User: What surface of the bacterial DUF4258 domain-containing protein does this antibody Fv cover?

Target: MARRDFEYLSELYDIETIAQGTGVRARHILNRQFGKKYKWFKKKGKALIQYSDGRIVEAEIHWFEARGIGRVDEKSIKELN

Starting Fv: VH: EVQLVQSGAEVKKPGESLKISCKGSGYTNTDHLMGWVRQMPGKGLEWMGIIYLADSETRYSPSFQGQVTISADKSITTAYLQWSSLKASDTAMYYCARESLITRNRLGYWGQGTLVTVSS VL: DIVMTQTPLSSPVTLGQPASISCRSSQSLLLIDGDNMLSWLQQRPGQPPRLLIYKGSKRVSGVPDRFSGSGAGTDFTLKISRVEAEDVGVYYCMQDYGTPITFGGGTKVEIK

This is the structural model for those sequences.
């Protein structure tokens, strides 16, 4: 599990879709959260972030997204610097 | 710094059309959503809808569906709110807002407001 | 639609004293990632709203630390530890959990 307790210091950039629809394995849990079906995307992007211990890094962030909801379960996957 | 600048105040008569604008600046990524919020005189905030700038897809509040049109011009980072036929009850302050990718808010940055007055 | 109920309607306070504003949602605003999708807006007289608190408790950069948000699920609180003259205005809670986005009815903070 990537570190969850971080704050963004910049907007996300270099945003890409890495899975959508039936390719999003978590879609069933996500739809259960909201009580109906949505078209889910798994996306990645980059941002400058600060962890709770004060470290500031540029990181690759992954999240789930659906129109009508927004971004869910943002995770820092890889530190880039 | 993110800035949202709205078009100036409007004084209109019932039955007239109107299109007001909100231009975003101070950032490079224009693939975001923008929204519109109404505040009637002395009243609270009412979400009217949002538009995704990437493809102009919209989501309207049920209360405003069919009452207004939200549109955008991605090339100039501008969202629009328009009425085909204004009513006196449309008199209000209208705010635009942009999503903040930092705070995960769909209405994270706010424009200065556009006062629309509709009277005979 | 998620109904946001805000109390009190008006909060007259003595300068330098605390203020506390309550917001209750008709359903949980807690996401599976542990974030509460509740925000607080401040609207000073004659000004647009501005975001103060997001995710229930996180302060937006530049917001004074006398503002604090707490709560989870359906019950949230905004506190101003020592009210200053510049804090006069109307405060709104806003849910960003679902669509439509909905607001509390507002709480007017004023100096008595």
């Amino acid at each position: 599990m990537a570190r969850r307790d971080f704050e963004y210091l910049s907007e996300l950039y270099d945003i890409e879709t890495i899975a959508q629809g039936t390719g999003v394995r978590a879609r069933h849990i996500l739809n259960r959260q909201f009580g109906k079906k949505y078209k889910w995307f798994k996306k990645k992007g980059k941002a400058l972030i600060q962890y709770s211990d004060g470290r500031i890094v540029e990181a690759e962030i992954h999240w789930f997204e659906a129109r009508g909801i927004g971004r869910v379960d943002e995770k820092s996957i890889k530190e880039l610097n | 710094e993110v800035q949202l600048v709205q078009s100036g105040a409007e004084v209109k008569k019932p039955g007239e059309s109107l299109k007001i604008s909100c231009k975003g600046s101070g950032y490079t990524n224009t693939d975001h959503l923008m929204g519109w919020v109404r505040q009637m005189p002395g009243k609270g905030l009412e979400w009217m809808g949002i538009i995704y700038l990437a493809d102009s897809e919209t989501r309207y509040s049920p209360s405003f569906q069919g009452q207004v049109t939200i549109s955008a011009d991605k090339s100039i980072t501008t969202a629009y709110l328009q009425w085909s036929s204004l009513k006196a009850s449309d008199t209000a302050m209208y705010y635009c807002a942009r999503e903040s990718l930092i705070t995960r808010n769909r209405l994270g940055y706010w424009g200065q407001g556009t006062l629309v007055t509709v009277s005979s | 639609d998620i109904v946001m109920t805000q109390t009190p309607l008006s909060s007259p306070v003595t300068l330098g004293q605390p203020a506390s504003i309550s917001c209750r949602s008709s359903q949980s605003l807690l996401l599976i990632d542990g974030d509460n999708m509740l925000s607080w807006l401040q609207q000073r007289p004659g000004q647009p709203p501005r975001l103060l608190i997001y995710k229930g408790s996180k302060r937006v950069s530049g917001v004074p630390d006398r503002f604090s948000g707490s709560g989870a699920g359906t019950d949230f609180t905004l506190k101003i530890s020592r009210v200053e003259a510049e804090d006069v205005g109307v405060y709104y809670c806003m849910q960003d959990y679902g669509t439509p986005i909905t607001f509390g009815g507002g709480t007017k903070v004023e100096i008595k």

Model: It covers a patch made mostly of loops, with a short piece of strand and one side of a helix, where charged and hydrophobic side chains lie beside exposed backbone. All structures and binding effects here are computational predictions, with no experimental measurements behind them.

Binder residues carry H: for the heavy chain or L: for the light chain, and target residues have no prefix. Numbering is sequential along each chain.

User: What does H:N29H/H:R59K/H:Y109D/L:Y54E do?

Model: Computed binding goes down sharply from the start. Originally, H:Y109 and framework residue L:Y54 hydrogen-bond to E11 and E7, while H:N29 grazes L12 and I15, and H:R59 grazes R67 and G68. The mutant has no reliable pose. Acids facing glutamates could be repelled, but no single change can be blamed.

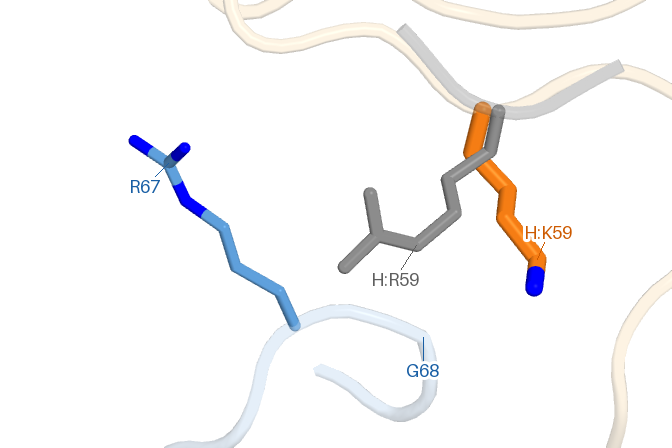
H:R59K is laid onto the earlier pose near R67 and G68, with the old side chain gray, the new one orange and target residues blue. The close-ups each come from a single predicted structure, whose polar contacts are dashed; the discussion ignores those that don't recur across predictions.

User: What about L:K58R in CDR-L2?

Model: It ranks about level with the start, which stays in place. Either side chain lies against E7 and forms a salt bridge with it. Arginine also comes near the positive R4, with no evident net effect.

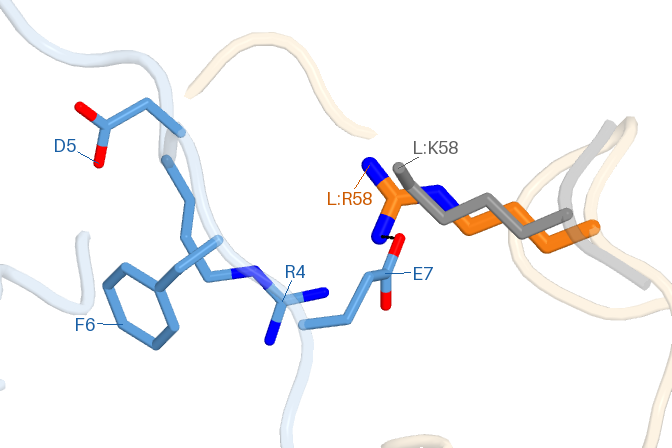
L:K58R is shown with target residues R4, D5, F6 and E7.

User: And L:D96E in CDR-L3?

Model: Computed binding is essentially unchanged, so the change is not kept. The aspartate only brushes I69, and glutamate finds no lasting contact. Elsewhere, H:L101 leaves L12 and H:Y109 loses its hydrogen bond to E11, apparently at little cost.

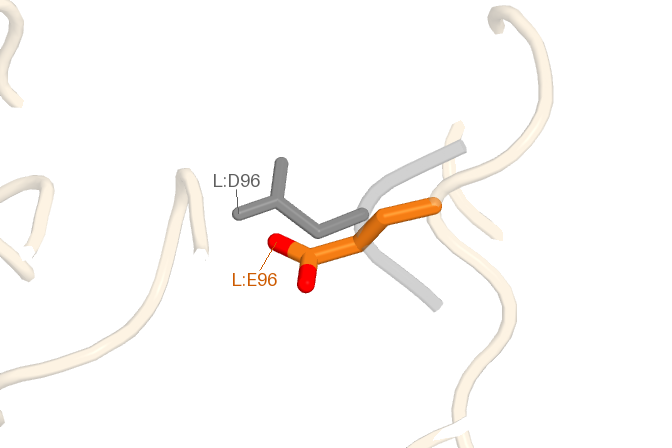
L:D96E is shown with no target residue close enough to draw.

User: How does H:Y52D/H:E57D/H:I102R/L:I32S fare?

Model: This mutant ranks lower than the start. Beforehand, H:Y52 and H:E57 hold R67, H:I102 rests on Y8, S10 and E11, and L:I32 sits against L30, Q33 and V72. Trading that packing for shorter or more polar side chains plausibly hurts, though the new pose is too uncertain to show how.

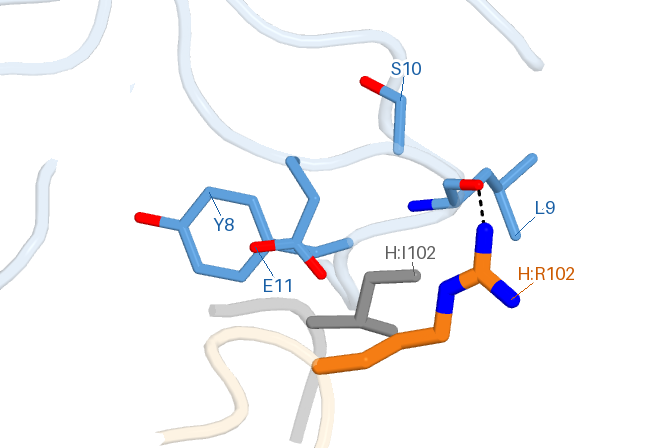
H:I102R is shown with target residues Y8, L9, S10 and E11.

User: What happens with H:Y52Q alone?

Model: It is predicted to bind worse. This CDR-H2 tyrosine lies against R67 and hydrogen-bonds to the backbone of G68. Glutamine can form hydrogen bonds but offers arginine no aromatic face, a possible explanation that remains uncertain without a dependable pose.

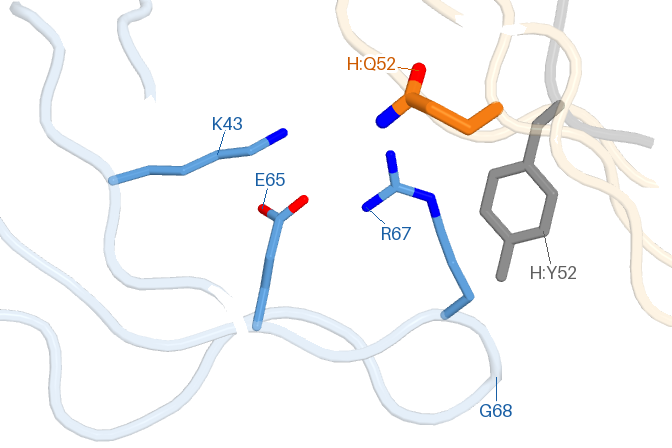
H:Y52Q is shown with target residues K43, E65, R67 and G68.

User: And H:Y52D?

Model: Computed binding goes down here too, again without a trustworthy pose, and the start remains the best design so far. Aspartate could in principle pair with R67, yet the two replacements together suggest that tyrosine's ring and reach matter more than polarity or charge.

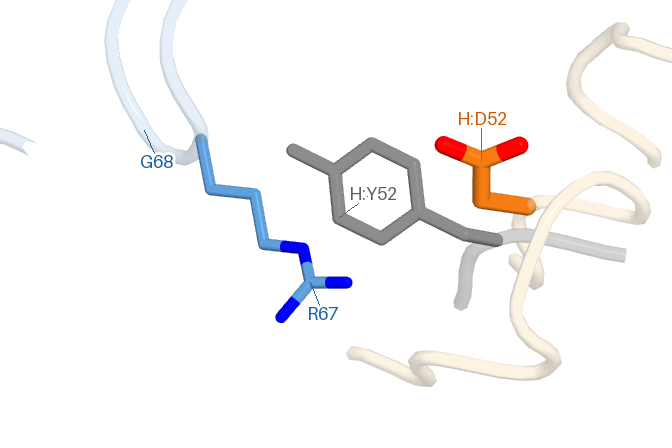
H:Y52D is shown with target residues R67 and G68.

User: What does H:L101H do in CDR-H3?

Model: It is predicted to strengthen binding greatly and becomes the best design so far. Leucine packs against E11, L12 and R71, with its backbone hydrogen-bonded to R71. Histidine keeps all that and adds hydrogen bonds to E11 and the L12 backbone, while its own backbone also bonds to E11. Its ring seems to fill the same space while satisfying polar groups that leucine cannot.

Nearby, H:D31 gains packing against I15 and a salt bridge to K43, although some contacts fade, including that of L:L31 with F34.

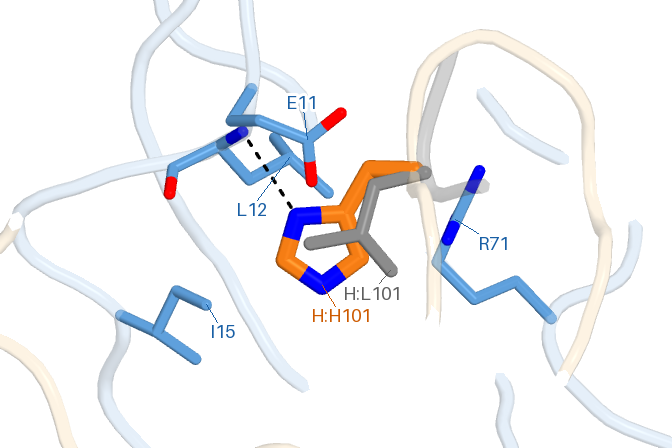
H:L101H is shown with target residues E11, L12, I15 and R71.

User: On that background, how does H:L33H rank?

Model: It ranks lower and is dropped. The CDR-H1 leucine has no stable target contact, and histidine only skims R67. H:E57 loses its salt bridge to R67, while H:R59 gains a hydrogen bond to that residue's backbone, so the cost may come from disturbing the neighbours around this arginine.

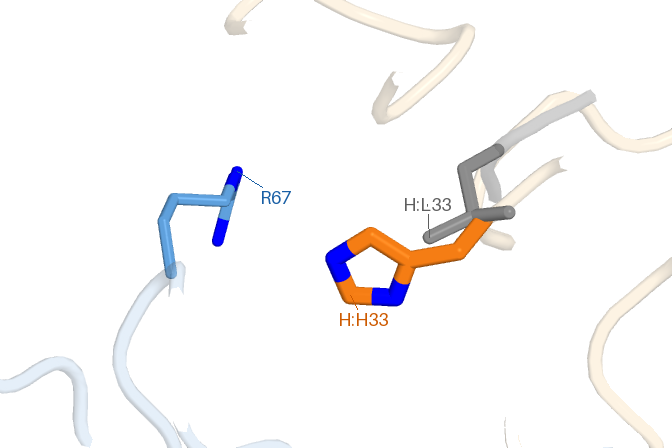
H:L33H is shown with target residue R67.

User: What about H:D55I/H:Y109K/L:D35L/L:K55P?

Model: The combination is predicted to weaken binding. H:I55 touches R67 but gives up the aspartate's salt bridge, and H:K109 loses the tyrosine's hydrogen bond and packing with E11. The light-chain positions, formerly near R4, make no lasting contact. Lost polar pairings may outweigh a new salt bridge from H:E99 to R71, but the individual effects cannot be separated.

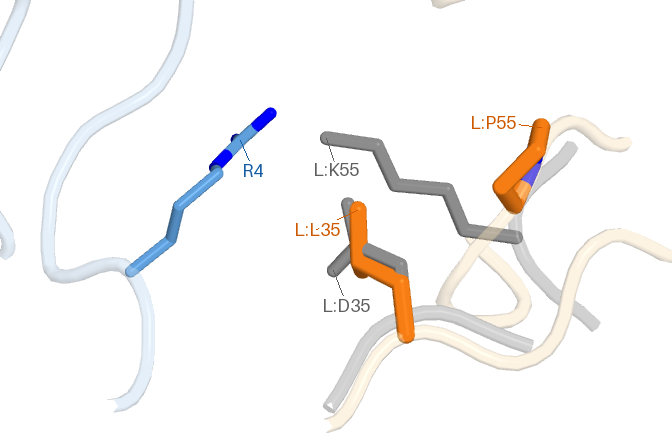
L:D35L/L:K55P is shown near target residue R4, with the old binder laid onto the new pose.

User: How does H:R106W fare?

Model: Computed binding goes up, and this change joins H:L101H in the best design so far. The CDR-H3 arginine hydrogen-bonds to the G68 backbone, whereas tryptophan lies across G68, I69 and G70. Glycines leave the backbone exposed, which probably suits a broad, flat ring. H:Y52 also regains its hydrogen bond to G68, while the salt bridge from H:D31 to K43 disappears.

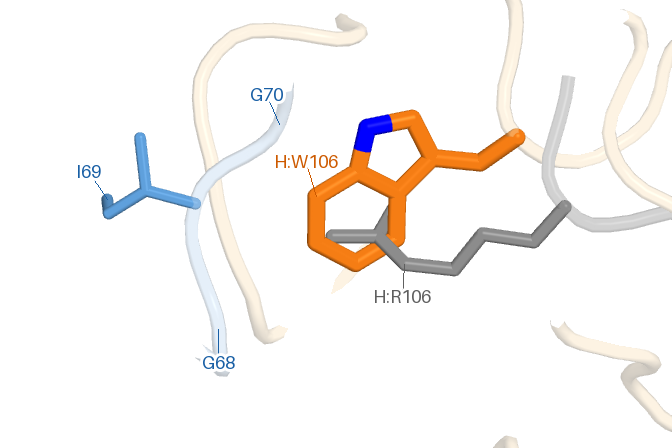
H:R106W is shown with target residues G68, I69 and G70.

User: What is the effect of L:L31D in CDR-L1?

Model: The mutant is predicted to bind far worse. In the best design so far, leucine rests against F34 on the target helix, while aspartate makes no stable contact. Neighbouring L:L30 also loses its backbone hydrogen bond to Q33. A short, charged side chain is probably a poor partner for this aromatic surface.

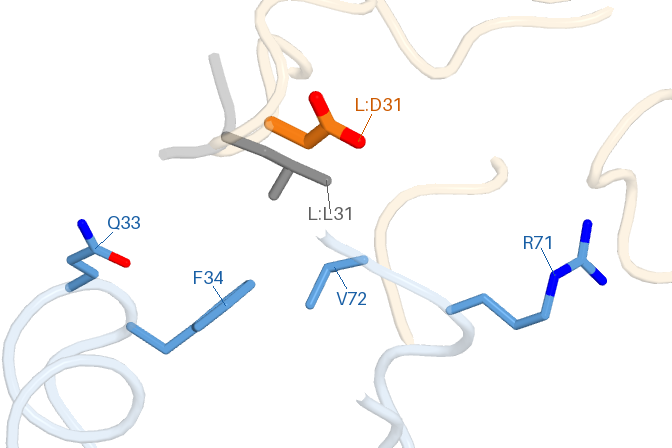
L:L31D is shown with target residues Q33, F34, R71 and V72.

User: And H:H101N?

Model: It ranks lower, so histidine stays. Asparagine still touches E11 and keeps the backbone hydrogen bond to R71, but loses the hydrogen bonds to E11 and L12 and the packing against L12. Taken with leucine, this suggests that the site favors bulk and hydrogen bonding in the same side chain.

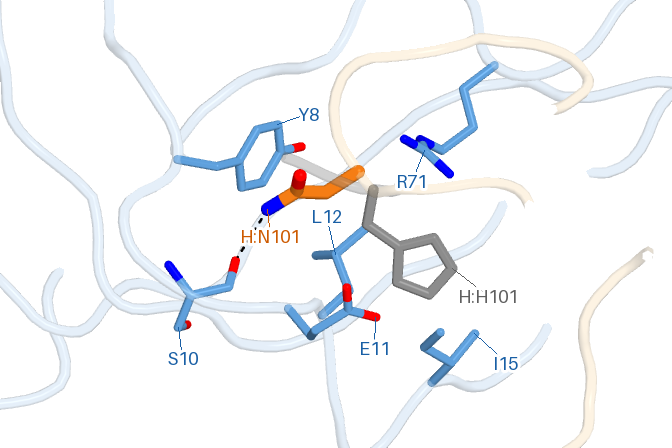
H:H101N is shown with target residues including E11, L12, I15 and R71.

User: What does H:R104N do?

Model: Computed binding holds about steady, and the best design so far stays as it is. Both CDR-H3 residues lie against R71 and hydrogen-bond to its backbone. Arginine also reaches G70, which seems to add little here.

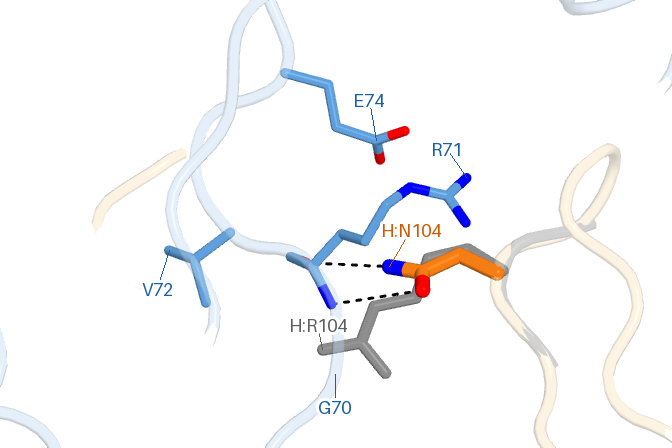
H:R104N is shown with target residues G70, R71, V72 and E74.

User: How about H:E57D/H:R104N/H:W106R/L:L30I?

Model: This mutant ranks higher and becomes the best design so far, with all four changes carried forward. H:D57 keeps the salt bridge to R67 without glutamate's packing, H:N104 holds R71, and L:I30 preserves the backbone hydrogen bond to Q33. The restored H:R106 covers only G70, less than tryptophan does, and L:Y54 loses its hydrogen bond to E7. These contacts do not explain the gain, which belongs to the combination.

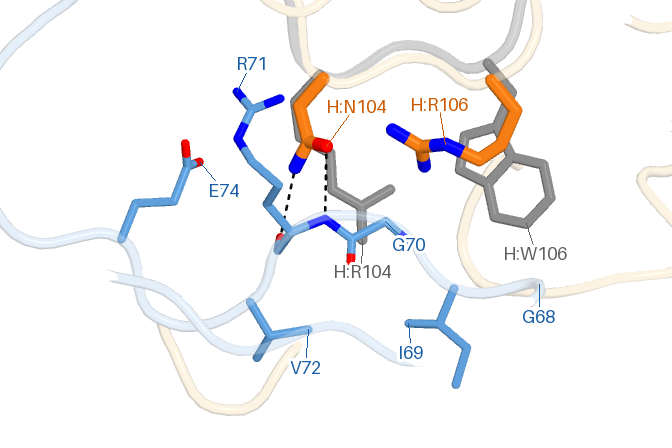
H:R104N/H:W106R is shown with target residues G68 through V72 and E74.

User: What happens with L:G98A in CDR-L3?

Model: It is predicted to bind about equally well and is not adopted. Glycine grazes G68, and alanine adds only glancing contact with Y38 and I69. Elsewhere, L:D33 gains a salt bridge to R4 but also sits close to the negative D73. The added methyl appears simply to be tolerated.

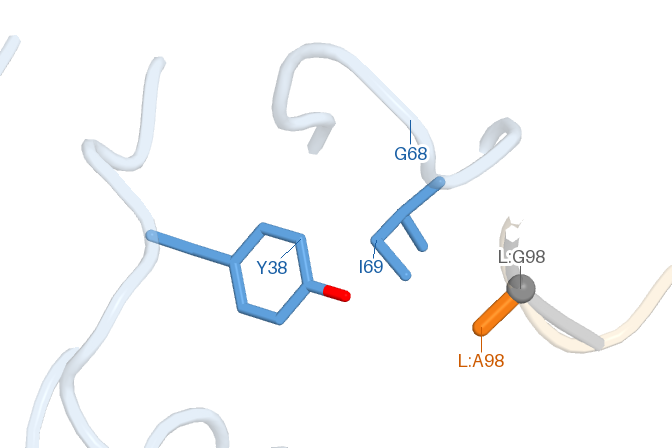
L:G98A is shown with target residues Y38, G68 and I69.

User: And H:N104R?

Model: Computed binding goes down, so asparagine stays. Arginine keeps the hydrogen bond to the R71 backbone but loses the packing there and approaches the positive R4. The pose shifts, breaking the contacts of H:Y52 with G68, L:I30 with Q33 and L:L31 with F34. Repulsion may contribute, but since the two residues rank alike in the earlier background, the preference seems to depend on the surrounding sequence.

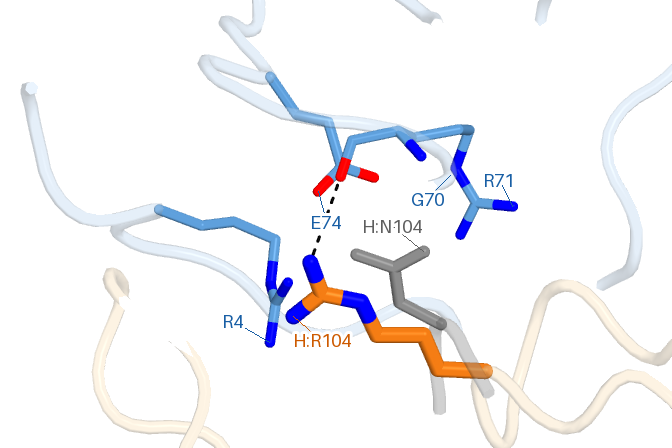
H:N104R is shown with target residues R4, G70, R71 and E74.

User: What does H:S100T/H:I102Y/L:Y97E/L:G98S do?

Model: It is predicted to weaken binding greatly. L:Y97 lies against F34 and hydrogen-bonds to the Q33 backbone, whereas glutamate merely brushes G68 through G70. H:Y102 retains isoleucine's contacts with Y8, S10 and E11, and H:T100 and L:S98 remain marginal. H:H101, however, loses its side-chain hydrogen bonds to E11 and L12. Losses at either the helix or this loop could explain the drop, and no change is isolated.

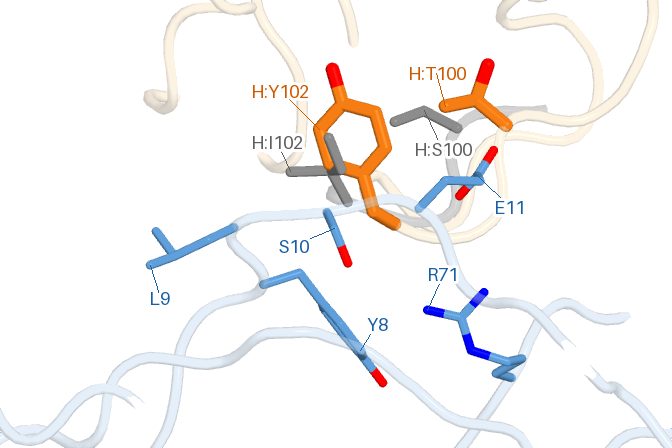
H:S100T/H:I102Y is shown with target residues Y8 through E11 and R71.

User: Which design is best overall?

Model: The design carrying H:E57D/H:L101H/H:R104N/L:L30I ranks highest, far above the start, and its interface is predicted with confidence.

Its sequence is: VH: EVQLVQSGAEVKKPGESLKISCKGSGYTNTDHLMGWVRQMPGKGLEWMGIIYLADSDTRYSPSFQGQVTISADKSITTAYLQWSSLKASDTAMYYCARESHITNNRLGYWGQGTLVTVSS VL: DIVMTQTPLSSPVTLGQPASISCRSSQSLILIDGDNMLSWLQQRPGQPPRLLIYKGSKRVSGVPDRFSGSGAGTDFTLKISRVEAEDVGVYYCMQDYGTPITFGGGTKVEIK

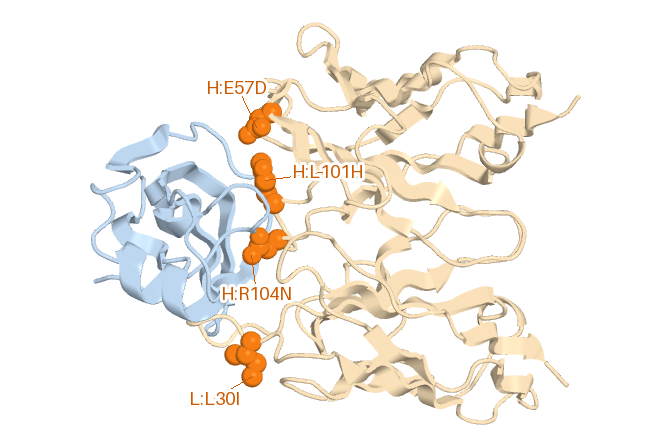
The whole final complex is shown with the target pale blue, the binder pale orange and side chains that differ from the start as orange spheres.

User: What does this target want from a binder?

Model: The predictions favor histidine at H:101, where it both packs and hydrogen-bonds against E11 and L12, ahead of leucine or asparagine. Around it, H:R98 and H:Y109 give E11 polar partners, H:I102 covers Y8 and S10, and either lysine or arginine at L:58 pairs with E7.

Along the loop from R67 to R71, they favor tyrosine at H:52, with acids at H:55 and H:57 facing R67. Asparagine at H:104 matches or beats arginine, depending on the background. Tryptophan at H:106 raises computed binding as a single change, although the top combination has arginine.

At the helix, they favor hydrophobic or aromatic side chains, with L:L31 and L:Y97 against F34 and L:I32 against I29, supported by backbone hydrogen bonds from CDR-L1 to Q33.

They argue against aspartate beside F34, smaller polar residues at H:52 and histidine at H:33. More tentatively, since the evidence comes from combined changes, they also argue against placing acids opposite E7 and E11 or removing an acidic partner of R67.